Designing a minibinder for a RusA family endodeoxyribonuclease

The target is a RusA family crossover junction endodeoxyribonuclease from Cyanophyceae.

Target sequence: MTVRQEAEKYWLSEQKATTGFVMLQVTYFYDAIAIDVDNIVKPIQDAIIGLAYVDDDQITDVLVRKRNLSSNFRIENMTSTLAEGFSRGNEFLHIVVTDAPDQEVLI

Starting binder: SEEELEEEAYEAFMRALEQGGEVPQTIRQFQRVLRRMMRRDPAFRAYMLEEGIAEYDPSTGNYRFRDRRRRQ

Computed backbone of the complex, before any changes:
């Protein structure tokens, strides 16, 4: 492995950690017996759109979704953060920031 | 204090934006992030107010977020 190849590998790792475009994923886990869930989701969606406008284009992709807290979920990556959210027994937001998808691909 | 809670929530969210990661939040904690953001960024504040997403509540001296269960 050449010195240049090592440097490129290192720089990609550092760039991912310090800068770069991100995807914001927000899951609202709602209580099924609670009131109009959409009255809560829409203001959250609108606020996140505004964050994307003022964040100097760092946030390129946004996913906002709602899930019934009482559902049986098949969770492929149960993190301690997500488990903590479920352990509270109340509605919550789970917010995940990851690298943005490939900006030259549209799905 | 509410100001301290807003700063804590804001810092956690901004750290996730800088470094990636997960932030478990309540609705109230996310609203705290938004309030702190509105105080720091006039453009974001103008957006939130002009779009009707938030409004100033003189009784508390802070912003409150639209609740569609209330009549407008």

Every structure and binding effect described here is a computed prediction, and nothing has been measured.

What does L17E/I53V do to the starting binder? L17, in its first helix, rests against target I59 and V97 and hydrogen bonds to the target backbone at Q58, while I53, in a loop, touches target D46. The pair is predicted to be very harmful, and the candidate has no reliable placement on the target. A charge among greasy side chains is a plausible cause, though the two edits cannot be separated.

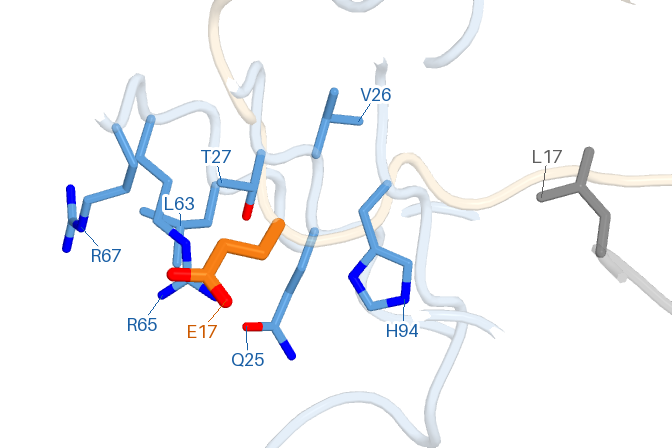
L17E, overlaid on the earlier design's pose near target Q25, R65 and H94, with the old side chain gray, the new one orange and target residues blue. Dashes in these pictures mark polar contacts in a single prediction; a bond that most other predictions lack is treated as absent in the text.

How does Q25M fare, again on the starting binder? Q25 lies in the binder's strand, pairing its backbone with target L93 and leaning on target I95. This edit is predicted to be helpful and is carried forward. M25 keeps the pairing and lies against both L93 and I95, a nonpolar surface that probably suits methionine better than a polar amide.

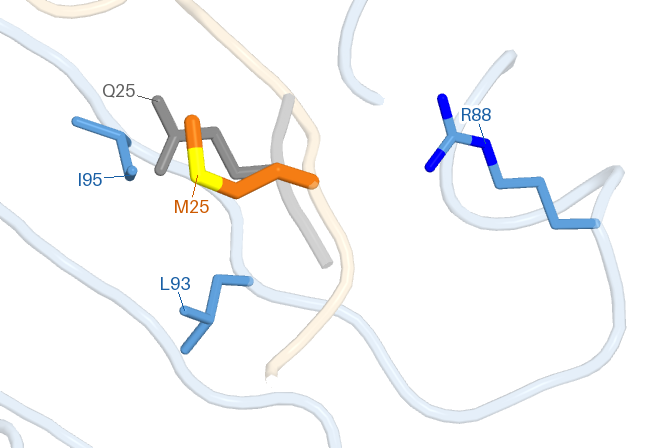
Q25M with target R88, L93 and I95.

With M25 in place, what comes of P24T/I53L? P24, in the strand, touches target T81, and I53 touches target D46. Together the edits are predicted to be helpful, and both stay. T24 reaches target F92 and H94 as well as T81, while L53 still meets D46. Threonine generally fits a strand better than proline does, which may contribute.

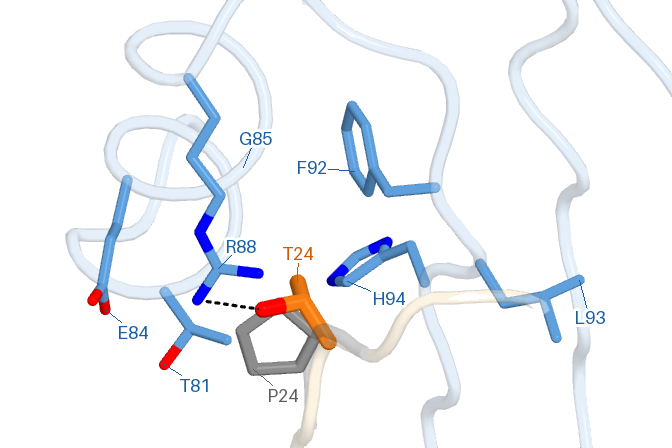
P24T with target T81, R88, F92 and H94.

What about adding I27L/M37K in the binder's second helix? I27 sits against target Y28, I40, I44 and L93, and M37 against target L51. The combination is predicted to be helpful, making this the best design so far. L27 keeps only I40 and I44 of those partners but hydrogen bonds to the target backbone at E91. K37 still touches L51, presumably through the hydrocarbon part of its side chain. Neither edit can be credited alone.

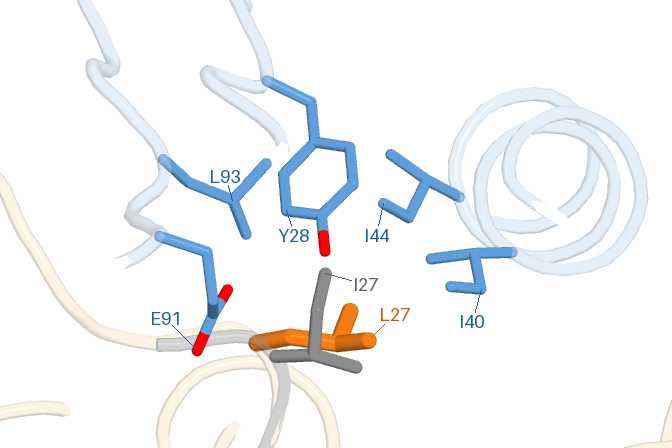
I27L with target Y28, I40, I44, E91 and L93.

Does A43S matter? A43, in the binder's third helix, touches target V54. This small edit is predicted to be harmful and is dropped. S43 finds no lasting partner, the binder shifts, and its F13 and M25 lose target I95. A hydroxyl may be a poor match for the valine surface.

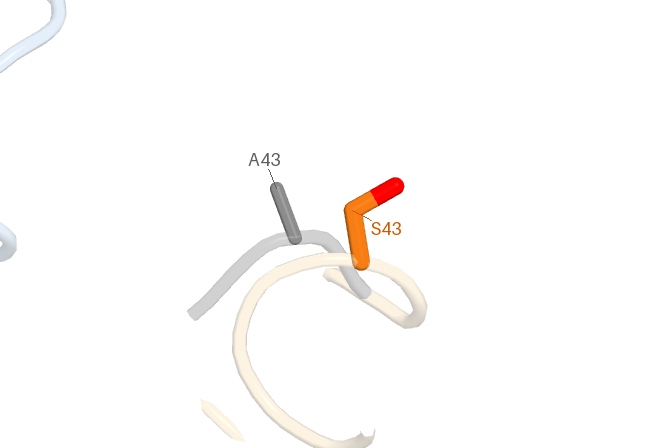
A43S, with the old binder overlaid on the new pose and no target residue near enough to draw.

What if T24P/L27I restores two original residues? In the best design so far, T24 touches target T81, F92 and H94 and hydrogen bonds to target R88, while L27 meets target I40, I44 and the E91 backbone. The reversal is predicted to be harmful and is not kept. P24 touches only T81, and I27 touches Y28 and I40. The loss of both hydrogen bonds and some packing offers a likely explanation.

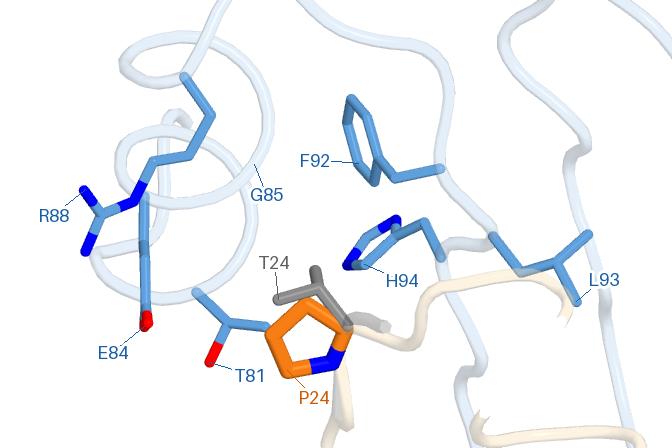
T24P with target T81, R88, F92 and H94.

How does the strand respond to E22M? Binder E22 hydrogen bonds to target T79 and H94 and also lies against T81. The edit is predicted to be very harmful, so E22 stays. M22 touches target T79, T81 and V96 but makes neither hydrogen bond, and the binder moves. This spot appears to need polar partnering that extra grease cannot replace.

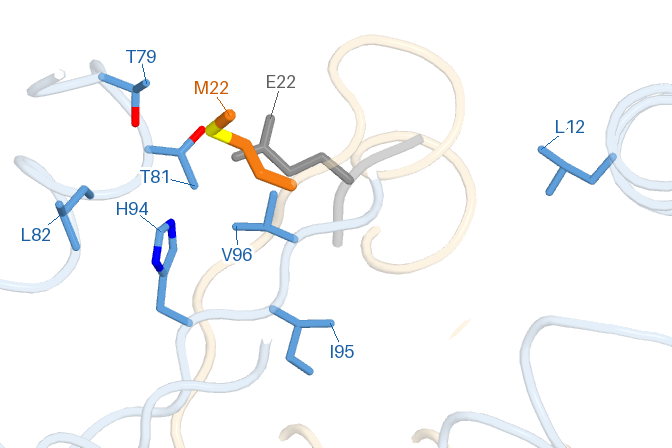
E22M with target T79, T81, H94 and V96.

What is the effect of L5Q/L17V in the first helix? Binder L5 has no consistent target contact, and L17 now rests on target L24. These edits are predicted to be harmless, but with no gain they are left out. Q5 stays clear of the target, and V17 grazes target V22, Q58, I59 and V97. Position 17 seems to tolerate a smaller nonpolar residue.

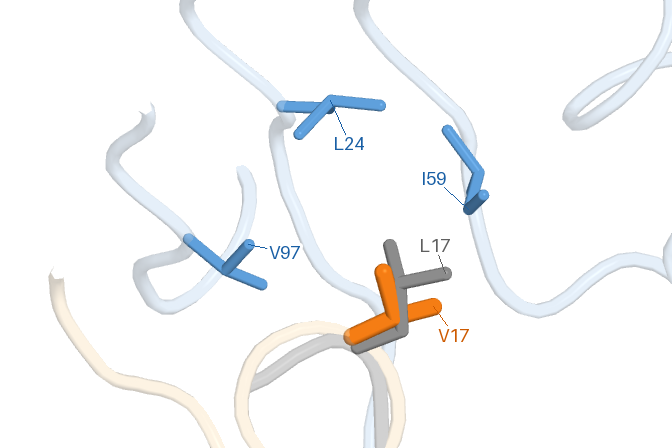
L17V with target L24, I59 and V97.

And L53I by itself? Binder L53 touches target D46. The swap is predicted to be harmless, and the best design so far stands. I53 makes the same contact, so either shape seems to serve. That suggests P24T supplied the earlier gain from P24T/I53L, although the surrounding design has since changed.

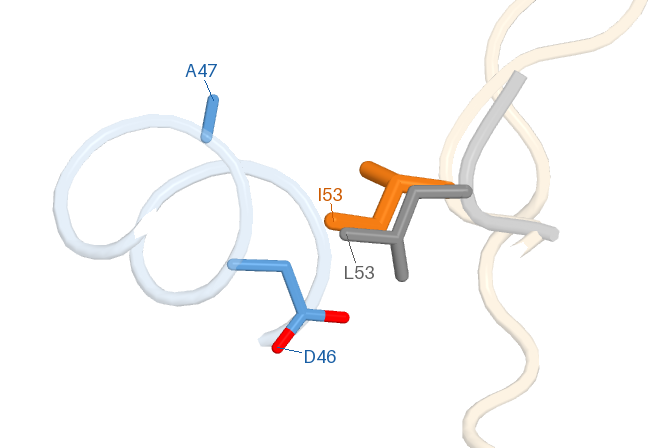
L53I with target D46 and A47.

What follows from reversing a charge with R28E? R28, in the binder's second helix, has no regular partner on the target. The edit is predicted to be harmless and is not adopted. E28 has no partner either, which probably explains why the charge matters little.

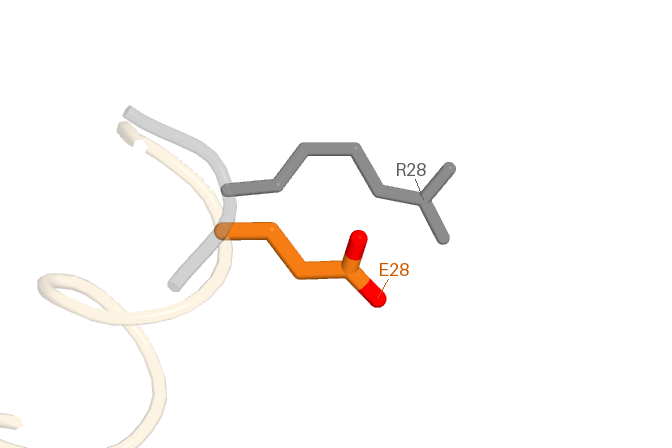
R28E, with no target residue near enough to draw.

Where does L5I/F13A lead? Binder L5 is away from the interface, while F13, in the same helix, lies against target L51 and I95. The pair is predicted to be harmful and is discarded. Neither new residue holds a target contact, and the binder shifts, with L27 losing target I44 and E91. Removing the aromatic ring is the likelier cause, though it is not tested alone.

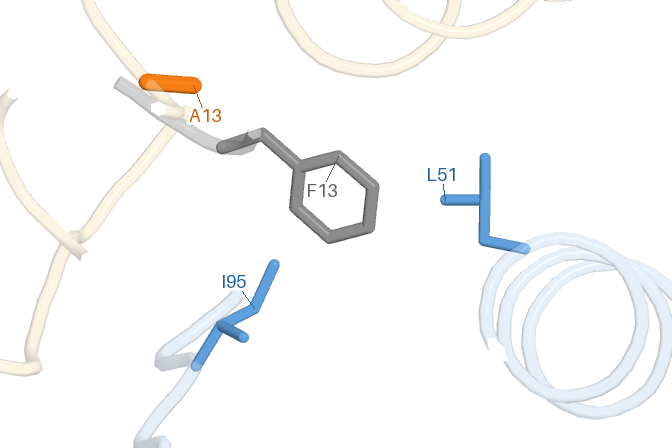
F13A with target L51 and I95.

What happens with A12Y/R68H? Neither A12, in the binder's first helix, nor R68, near its tail, keeps a contact with the target. The edits are predicted to be harmful and are set aside. Y12 brushes target R88, H68 brushes target I35 and I40, and the binder moves, with F13 and M25 leaving target I95. Such faint new contacts do not explain the shift.

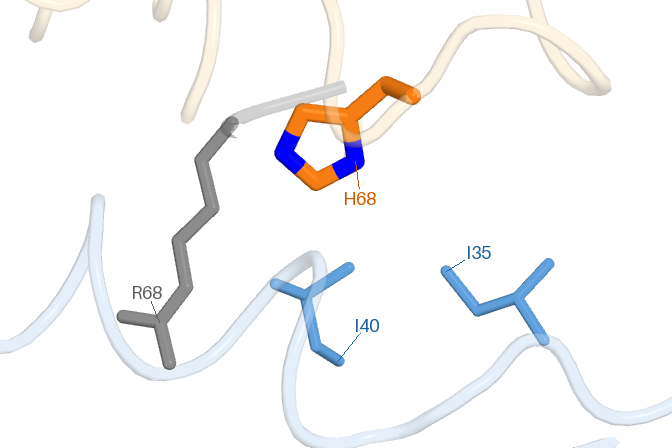
R68H near target I35 and I40, with the old binder overlaid on the new pose.

How about F13D/F44R? Binder F13 touches target L51 and I95, and F44, in the third helix, covers target G50, L51 and V54. This candidate's edits are predicted to be very harmful, and both phenylalanines stay. In a shifted pose, D13 has no steady contact and R44 meets target D46. Replacing both rings around L51 with charges probably breaks up a hydrophobic cluster.

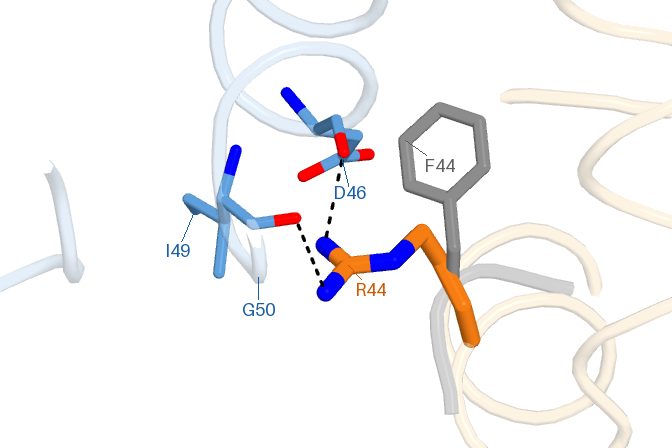
F44R near target D46, I49 and G50, with the old binder overlaid on the new pose.

What does F13Y/Q19Y bring? Binder F13 again starts on target L51 and I95, and Q19, late in the first helix, just skims target Q15 and T18. The pair is predicted to be harmless, leaving the best design so far unchanged. Y13 keeps L51 though not I95, and Y19 rests on target A17. Set beside alanine and aspartate, tyrosine suggests that an aromatic ring at 13 is what counts, although each came with a second edit.

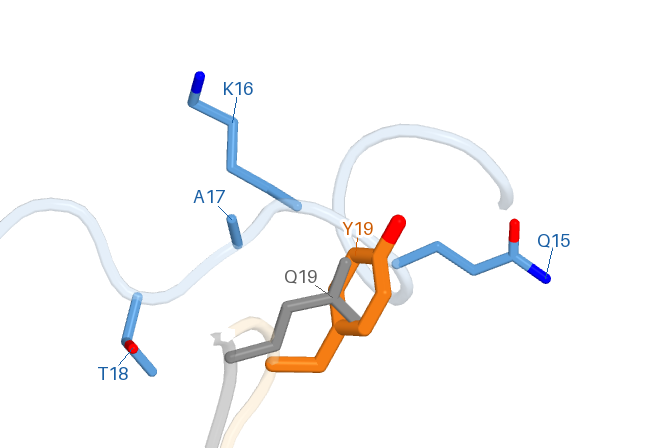
Q19Y with target Q15, K16, A17 and T18.

Is E18S of any consequence? E18, in the binder's first helix, only grazes target T18. The edit is predicted to be harmful, so it is dropped. The binder shifts, S18 lands lightly near target L51 and Y53, and binder F13 loses target I95. The old contact is too faint to account for this, though serine's weaker helix preference may play a part.

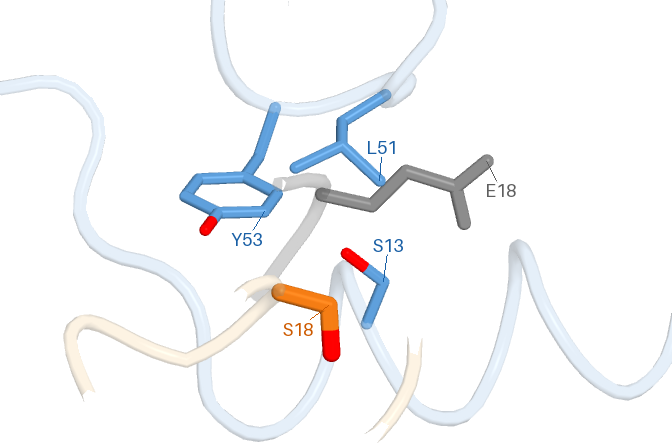
E18S near target S13, L51 and Y53, with the old binder overlaid on the new pose.

What of R15V, in the same helix? Binder R15 lies against target W11. The change is predicted to be harmless, though it brings no benefit and is not kept. V15 loses that contact, which suggests W11 contributes little here.

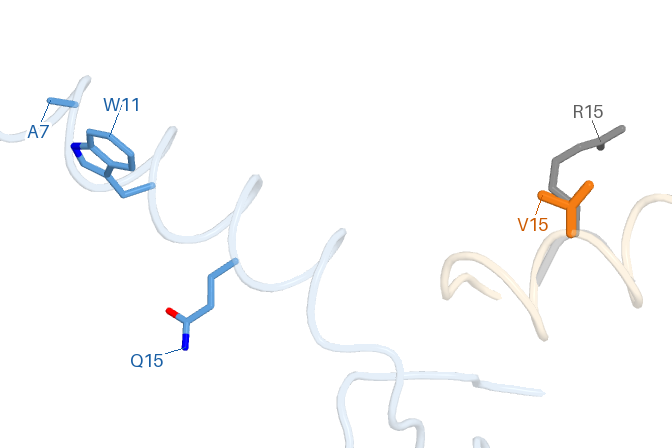
R15V with target A7, W11 and Q15.

How does Q19T/G20P play out where the first helix leads into the strand? Binder Q19 and G20 both skim target Q15 and T18, and G20 also skims V97. These edits are predicted to be harmful and are rejected. T19 grazes target K16, and P20 grazes target T18, V97, T98 and D99. Elsewhere, binder F30 loses target I95 and A43 loses target V54. Proline may deny the turn a shape that glycine allows, but the edits are not separated.

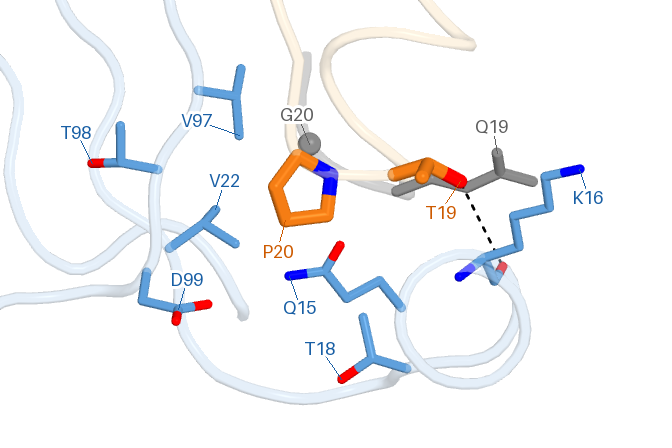
Q19T/G20P with target Q15, K16, T18, V97 and D99.

The best design overall carries P24T/Q25M/I27L/M37K/I53L. It is predicted to bind far better than the start, with a confidently modelled interface.

Final binder: SEEELEEEAYEAFMRALEQGGEVTMTLRQFQRVLRRKMRRDPAFRAYMLEEGLAEYDPSTGNYRFRDRRRRQ

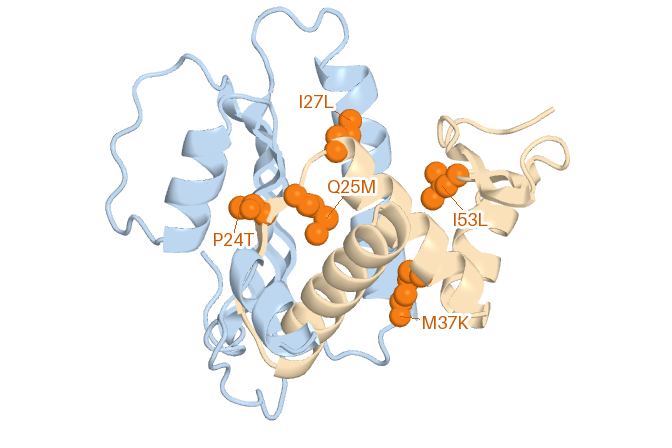
The final complex, with the target pale blue, the binder pale orange and side chains that differ from the start as orange spheres.

The predictions favor a binder strand whose backbone, at positions 21, 23 and 25, pairs with target V97, I95 and L93. Along it they favor a hydrogen-bonding glutamate at 22 for target T79 and H94, threonine at 24 for target T81, R88, F92 and H94, and nonpolar methionine at 25 by target I95.

From the helices they favor mostly hydrophobic cover: leucine at 27 on target I40 and I44, aromatic rings at 13 and 44 around target L51, alanine at 43 against target V54, and a nonpolar residue at 17. Binder F30, L34, Y47 and M48 also line the interface but are never varied, while positions 15, 28 and 53 tolerate the swaps tried.

The predictions disfavor charges at 13, 17 and 44, though each is seen only within a pair of edits, as well as losing the hydrogen bonds at 22, serine at 18 or 43, and Q19T/G20P in the turn. Even residues with little target contact deserve care, since changing them can move the whole binder in the model.